# A minibinder for a Janthinobacterium PilZ domain-containing protein

The target, a PilZ domain-containing protein from an unclassified Janthinobacterium: MQSQFYCTSIQDYGNQRLAIVRGAVSAGAVFPGMTLCMGLGDQVDVTFPISAVLDAGELLLDCDDQEGVDMLLAFAVAHEYLAIQA

The starting 94-residue minibinder: GIRVRFEIPYVDENGREDRVRFELDLDGDRVTIKSDKDFPFSVRVEKVDGRWEIVEISYDGEPIEFQPFASSSPAEIVLVIKRQIAEFIRELLQ

Predicted structure:
């Protein structure tokens, strides 16, 4: 079952590994260990494991390193639905 | 590094449609690739001055023909790798 998250913004968390995704779950449920997916086209997805779901519904994504954080931020996501998979 | 998923549709030995899922990690000049079925690909890249070049793609330990490609975009490298693998799977199962 695929979940959806309505994203309003994404920010660098500041530790060269994590990013914070602001917004709210819009379909399904979201738990740590699930994966946020960003399309590159041609049915290829960049994937970001969810390390935590915060009290206000924000997601902490494990982007591996600063290169991963920068890749995620380059999608420039704002006010857009994102796919989350088990 | 970046972690990528893609699926490649194929027709199996019994004529049934199926899909194989790949996970690929590109971190500096290191590529690892895994699949959820028995499609043992490996890929080697070299990174020089911010450009990646695909130098070898192997299937089951044997180098395969592929179109040489280099790019400063890690997204483009991954997309080309996916296309080469998809093309090989199509040829393998004909």
């Amino acid at each position: 079952m695929q979940s959806q998250f309505y994203c309003t913004s994404i920010q660098d968390y500041g530790n060269q590994r994590l990013a914070i995704v602001r917004g709210a779950v819009s379909a399904g449920a979201v738990f740590p260990g699930m994966t946020l997916c960003m399309g590159l086209g041609d049915q290829v997805d960049v994937t970001f494991p969810i390390s935590a779901v915060l009290d206000a519904g924000e997601l902490l994504l494990d982007c591996d390193d600063q290169e991963g954080v920068d890749m995620l931020l380059a999608f420039a996501v704002a006010h857009e639905y994102l796919a989350i998979q088990a | 590094g970046i972690r990528v998923r893609f699926e490649i549709p194929y027709v199996d030995e019994n004529g049934r449609e199926d899909r194989v899922r790949f996970e690929l990690d590109l971190d500096g000049d290191r590529v690892t690739i895994k699949s959820d079925k028995d499609f043992p690909f490996s890929v080697r890249v070299e990174k020089v001055d911010g450009r990646w070049e695909i130098v070898e793609i192997s299937y089951d330990g044997e180098p395969i023909e592929f179109q040489p490609f280099a790019s400063s975009s890690p997204a483009e490298i991954v997309l080309v790798i996916k296309r080469q693998i998809a093309e090989f799977i199509r040829e393998l199962l004909q």

The site centres on an exposed target strand, Val44 to Pro49, which pairs with the binder's first strand. Beside it, the target presents hydrophobic Leu40, Met71 and Phe75, and an acidic cluster of Asp64, Asp65 and Glu67. All structures and binding effects here are computed, not measured, and may be mistaken.

1. Phe6Met replaces a ring resting on target Val44, and Glu76Pro alters a helix residue without steady target contacts. The variant ranks far worse than the start. The pose shifts and Met6 only grazes the target. Proline may disrupt the binder's helix, though the mutations are not separated.

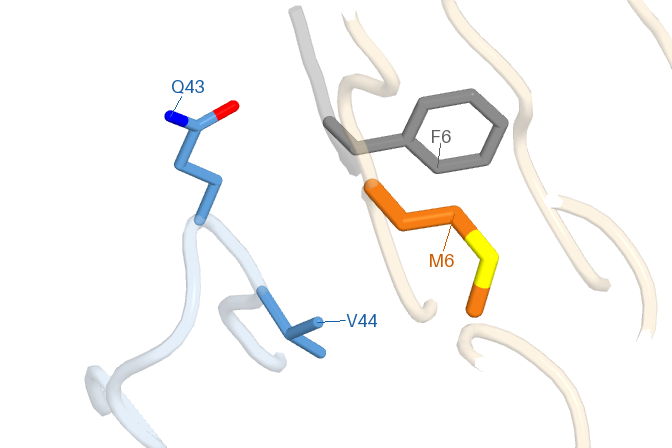
Phe6Met beside target Gln43 and Val44, with the old side chain gray, the new orange and target residues blue. The close-ups each come from a single predicted structure, whose polar contacts are dashed; a bond that most other predictions lack is treated as absent in the text.

2. Gly1Ser, Ile2Val and Val78Ile change residues that respectively hydrogen-bond to the acidic cluster, touch target Met71 and brush target Val44. This outperforms the start in silico and becomes the running best. Ser1 hydrogen-bonds to target Cys63, Asp64 and Asp65; Val2 nestles among target Val46, Phe48, Met71 and Phe75; Ile78 reaches target Leu40 and Phe75. Fuller hydrophobic packing probably helps, but no single mutation can be credited.

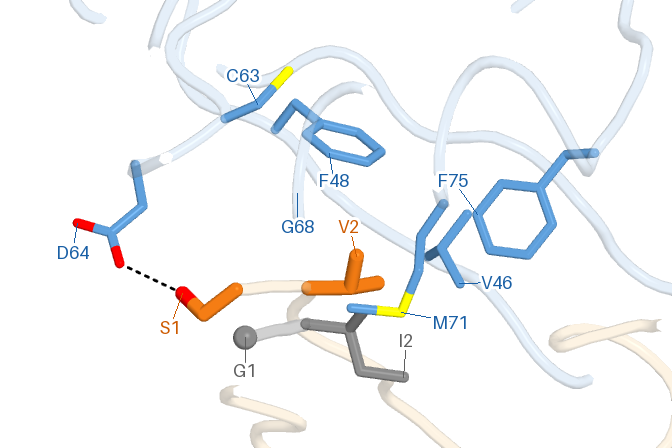
Gly1Ser and Ile2Val among target Val46, Phe48, Cys63, Asp64, Met71 and Phe75.

3. Arg5Lys shortens a side chain lying on target Thr47, while Leu79Gln replaces one against target Leu40 and Val44. The pair ranks far worse. Lys5 keeps only its backbone pairing, and Gln79 hydrogen-bonds to the target Leu40 backbone as neighbouring packing is lost. That bond seems poor compensation for hydrophobic contact.

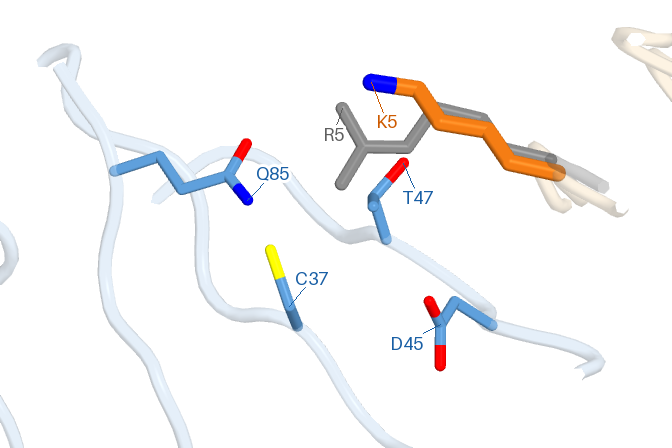
Arg5Lys near target Cys37, Asp45, Thr47 and Gln85.

4. Phe6Met, over target Val44, returns with Val45Ile, at a binder position lacking steady target contact. The variant ranks better, and both mutations carry forward. Met6 stays on target Val44, binder Arg5 gains a salt bridge to target Asp45, and binder Glu7 pairs with the target Gln43 backbone. Longer strand pairing may help, although variant 1 made these bonds too; its proline now looks the likelier culprit.

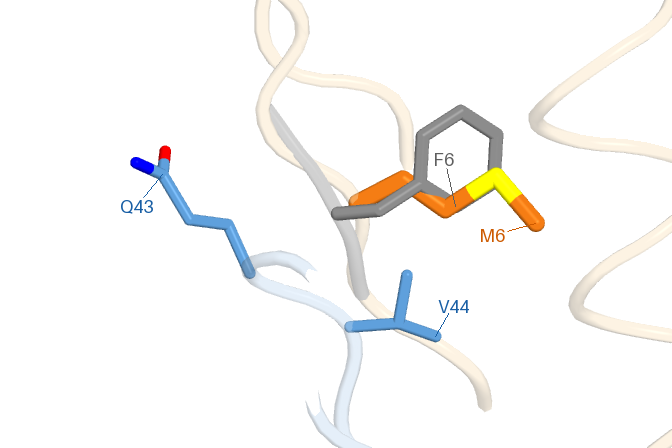
Phe6Met beside target Gln43 and Val44.

5. Ser1Phe, Arg3Met and Arg5Lys replace residues bonded to the target's Cys63 loop, Thr47 and Asp45, respectively. In silico, this greatly underperforms the running best. Phe1 trades hydrogen bonds for packing, Met3 preserves strand pairing, and Lys5 loses the salt bridge. Binder Val2 and Met6 also lose contacts, suggesting a less well seated strand.

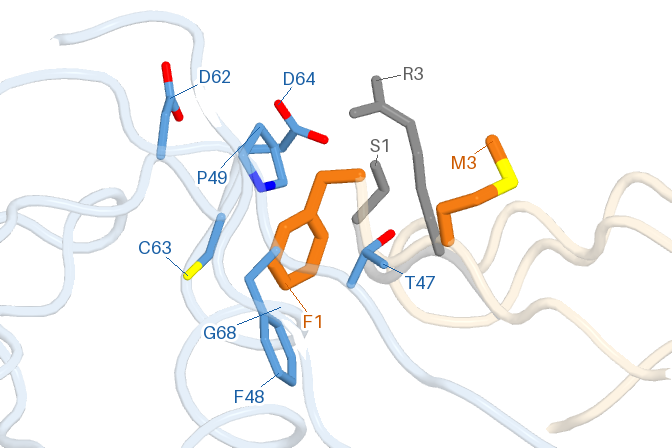
Ser1Phe and Arg3Met near target Thr47, Cys63 and Asp64, with the old binder laid onto the new pose.

6. Asp27Arg reverses a negative charge close to target Asp65 and Glu67. The ranking is essentially unchanged. Arg27 forms a salt bridge with target Asp64, but solvent may screen these charges enough that it matters little.

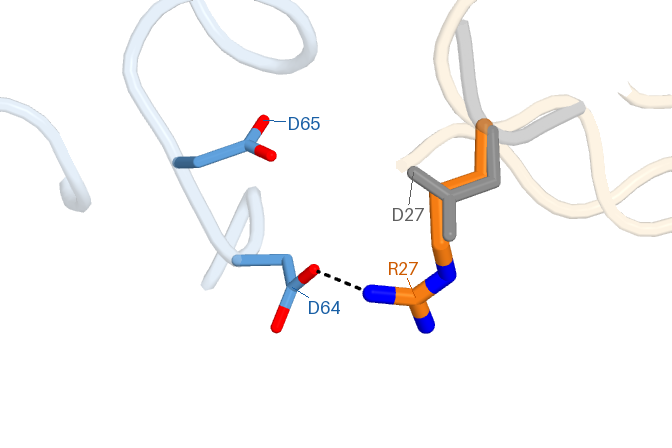
Asp27Arg near target Asp64 and Asp65.

7. Leu26Met changes a contact with target Met71, Ala75Leu one with target Leu40 and Phe75, and Leu79Ile one with target Val44. Together they rank far worse. Leu75 keeps its partners, but Met26 and Ile79 scarcely reach theirs. Extra bulk at binder position 75 could be wedging the surfaces apart.

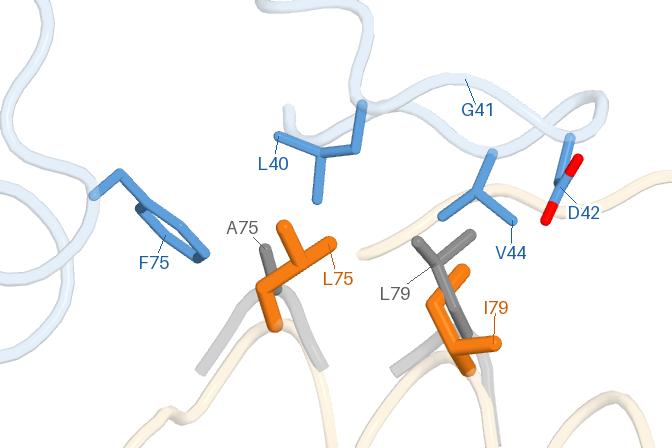
Ala75Leu and Leu79Ile near target Leu40, Asp42, Val44 and Phe75.

8. Ser1Asn alters the residue bonded to the target's Cys63 loop, and Arg5Leu removes a side chain engaging target Asp45, Thr47 and Gln85. The result ranks far worse. Asn1 makes only glancing contact and Leu5 retains just backbone pairing, so lost polar bonds are a plausible cause.

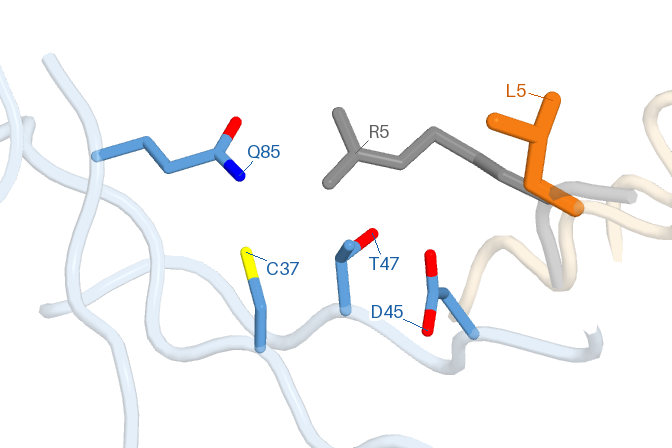
Arg5Leu near target Cys37, Asp45, Thr47 and Gln85.

9. Pro74Glu replaces a helix residue seated against target Met71, Ala74 and Phe75. It underperforms heavily in silico. The binder can no longer be placed reliably, probably because a charge is costly to bury against this hydrophobic patch.

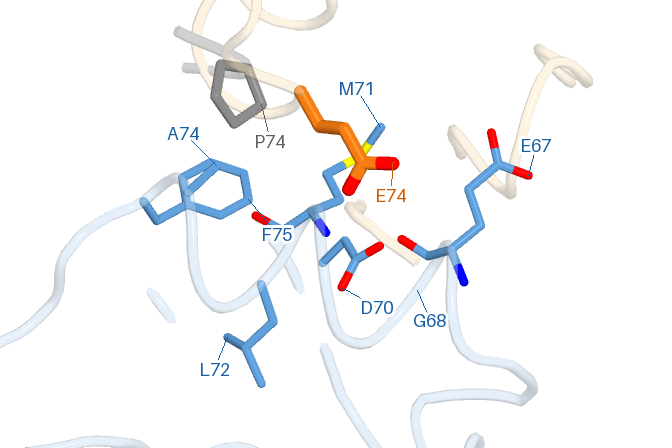
Pro74Glu near target Met71, Ala74 and Phe75, with the variant laid onto the earlier pose.

10. Arg5Ile removes the salt-bridge partner of target Asp45, and Ser73Asn changes a loop residue with no lasting target contact. This variant ranks worse. Ile5 keeps backbone pairing alone, while Asn73 skims target Ala74 and Phe75. Either mutation could be responsible.

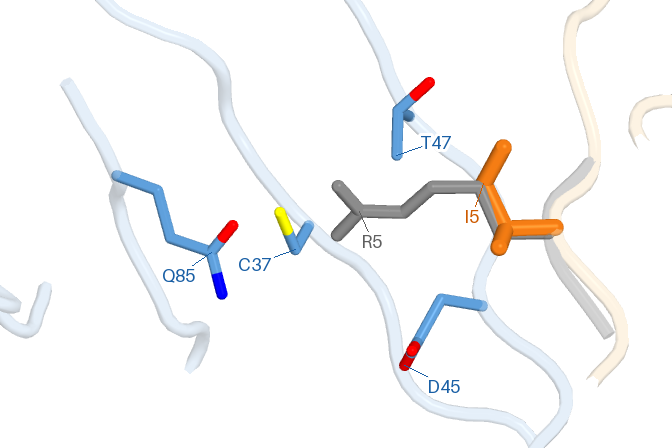
Arg5Ile near target Cys37, Asp45, Thr47 and Gln85.

11. Ser1Pro, Gly28Pro and Pro74Val change residues that respectively bond to the target's Cys63 loop, graze its Glu67 and cover its Met71, Ala74 and Phe75. The combination ranks far worse. Pro1 rests on target Asp64 without hydrogen bonds, Pro28 makes no steady contact, and Val74 retains only target Met71. Both polar and hydrophobic losses probably contribute.

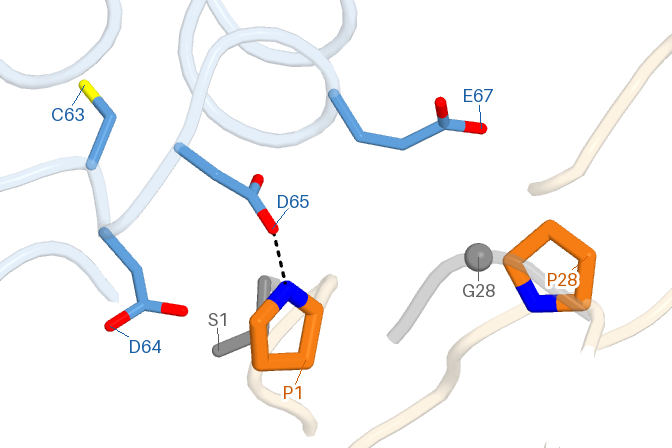
Ser1Pro and Gly28Pro near target Cys63, Asp64, Asp65 and Glu67.

12. Arg5Ile now comes alone, replacing the side chain that meets target Asp45, Thr47 and Gln85. It ranks about level with the running best and is not kept. Backbone pairing survives, and binder Arg19 gains a hydrogen bond to target Gln43. The salt bridge thus appears dispensable, which implicates Ser73Asn, alone or in combination, in variant 10.

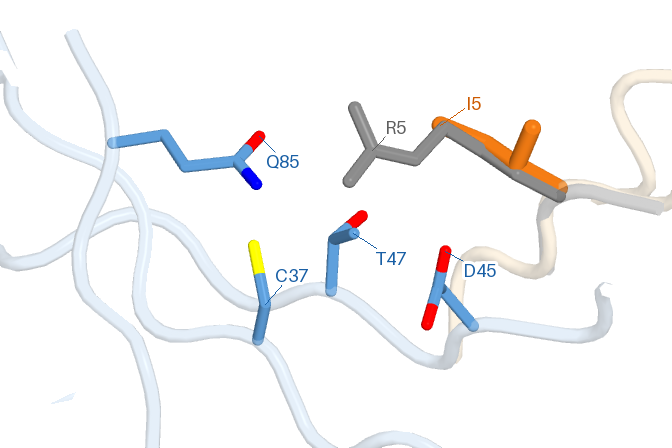
Arg5Ile beside target Cys37, Asp45, Thr47 and Gln85.

13. Leu26Phe enlarges a second-strand residue touching target Met71. It outperforms the running best in silico and takes its place. Phe26 keeps that partner, and binder Val4 gains contact with target Val46. Aromatic rings associate well with methionine sulfur, which may explain the gain.

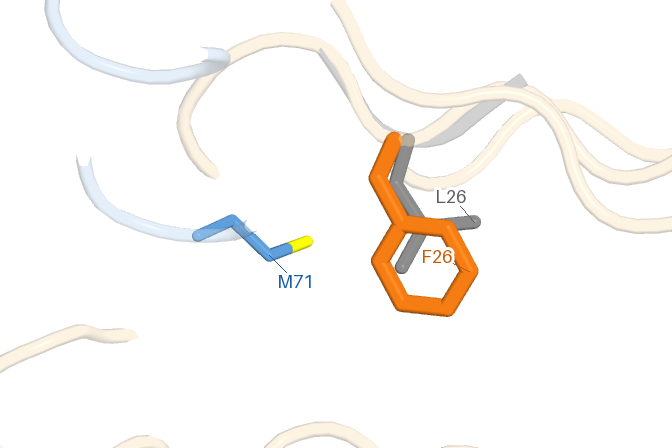
Leu26Phe beside target Met71.

14. Val4Phe enlarges the residue on target Val46, Lys47Arg changes one brushing target Asp70, and Ile78Met one against target Leu40 and Phe75. The variant ranks far worse. Phe4 moves to target Val44, Arg47 meets target Ala74, and Met78 exchanges target Leu40 for Val44. Binder Ser1 loses its bond to target Cys63, suggesting that the repacking displaces the strand.

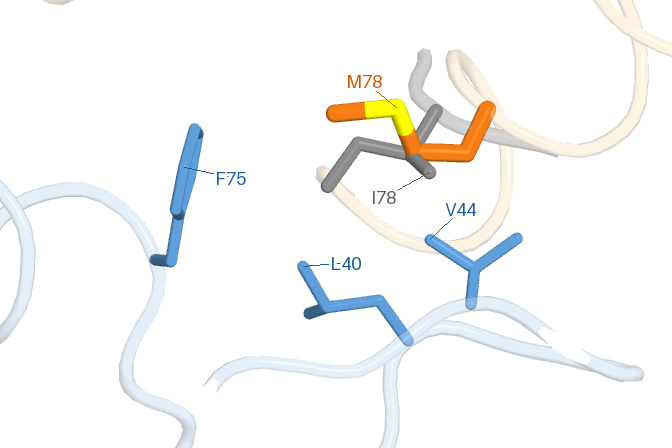
Ile78Met near target Leu40, Val44 and Phe75, with the old binder laid onto the new pose.

15. Val2Ala trims a side chain tucked among target Phe48, Gly68 and Met71. This alone ranks far worse. Ala2 still touches target Phe48 and Met71 but not Gly68, and probably leaves the pocket underfilled.

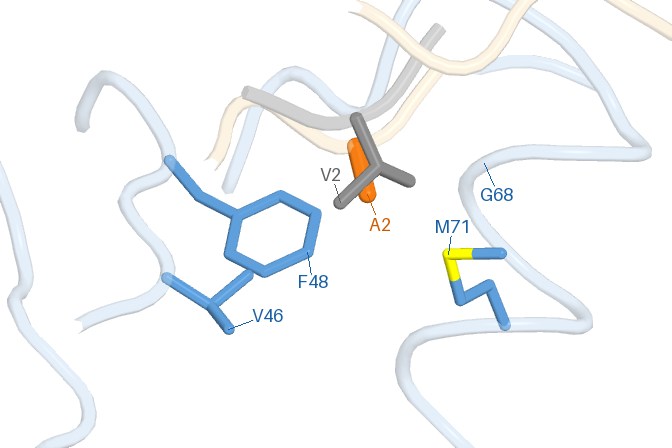
Val2Ala among target Val46, Phe48, Gly68 and Met71.

16. Arg5Leu, by itself, replaces the side chain reaching target Asp45, Thr47 and Gln85. It underperforms in silico. Leu5 keeps backbone pairing and contact with target Thr47, but the polar side-chain bonds disappear, as does binder Ser1's bond to target Cys63. Since isoleucine is tolerated, leucine's lower preference for strands may matter.

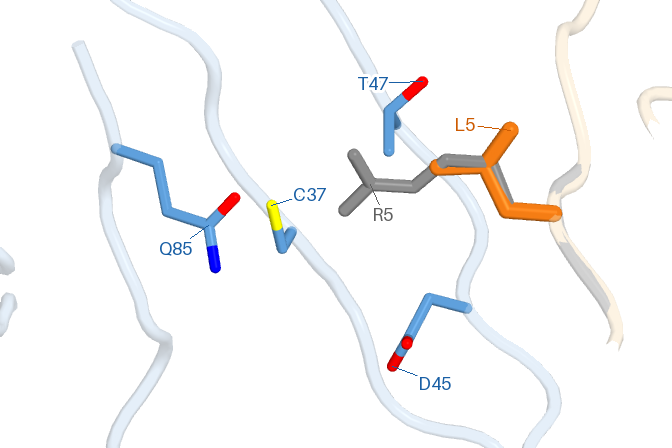
Arg5Leu beside target Cys37, Asp45, Thr47 and Gln85.

17. Glu7Gln changes the residue paired with target Gln43, and Leu79Phe one resting on target Val44. The ranking hardly moves, so neither is kept. Gln7 preserves the pairing. Phe79 adds target Leu40 while binder Ala75 and Ile78 lose it, so packing seems merely redistributed.

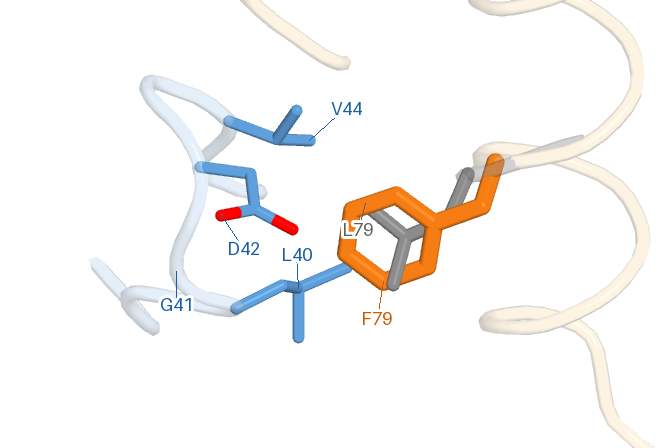
Leu79Phe near target Leu40, Gly41, Asp42 and Val44.

18. Arg5Asn and Glu7Thr alter the partners of target Asp45 and Gln43, while Trp52Met removes a ring spanning target Met71 and Ala74. The trio ranks worse. Asn5 hydrogen-bonds to target Asp45 and Thr7 leans on target Gln43, but Met52 reaches only target Met71. Reduced coverage at binder positions 5 and 52 may outweigh the new contacts.

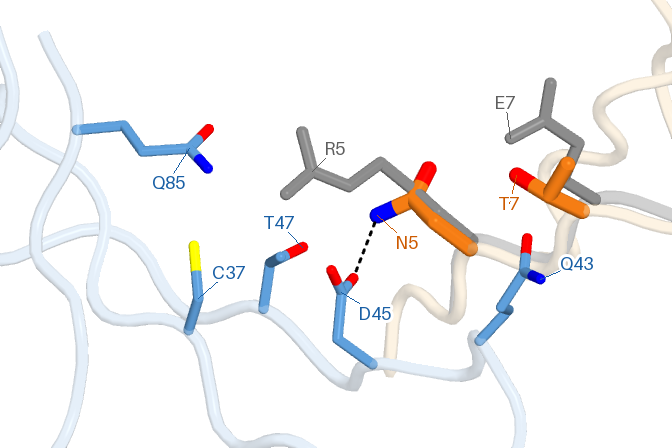
Arg5Asn and Glu7Thr near target Gln43, Asp45, Thr47 and Gln85.

The overall best is variant 13: SVRVRMEIPYVDENGREDRVRFELDFDGDRVTIKSDKDFPFSVRIEKVDGRWEIVEISYDGEPIEFQPFASSSPAEIILVIKRQIAEFIRELLQ

It carries Gly1Ser, Ile2Val, Phe6Met, Leu26Phe, Val45Ile and Val78Ile, ranks far better than the start, and has a confidently predicted interface.

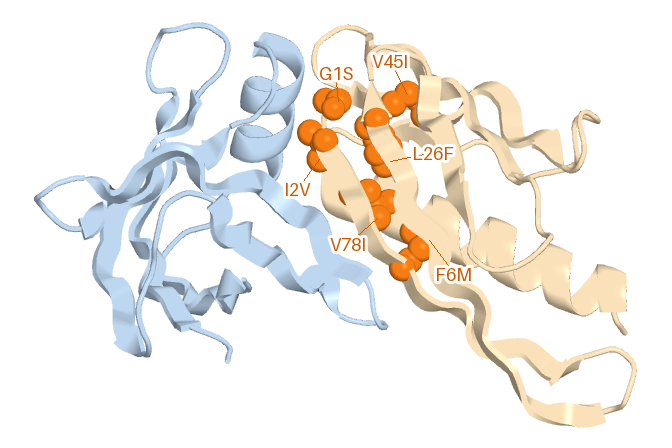
The final complex, target pale blue and binder pale orange, with side chains that differ from the start as orange spheres.

The predictions favor a binder strand whose positions 3, 5 and 7 pair with the backbone of target Thr47, Asp45 and Gln43. It begins best with a small, hydrogen-bonding Ser1 at target Cys63 and a pocket-filling Val2, while Val4 and Met6 cover target Val46 and Val44. Binder position 5 accepts arginine or isoleucine more readily than leucine.

Alongside the strand, they favor closely fitted hydrophobic side chains: binder Phe26, Trp52 and Pro74 around target Met71, binder Ala75 and Ile78 against target Leu40 and Phe75, and binder Leu79 on target Val44. They argue most directly against shrinking binder position 2 or putting glutamate at 74. Combined mutations also caution against bulk at 1, 4 or 75, a polar residue at 79 and proline at 76. Reversing the charge at 27 to suit the acidic cluster brings no predicted benefit.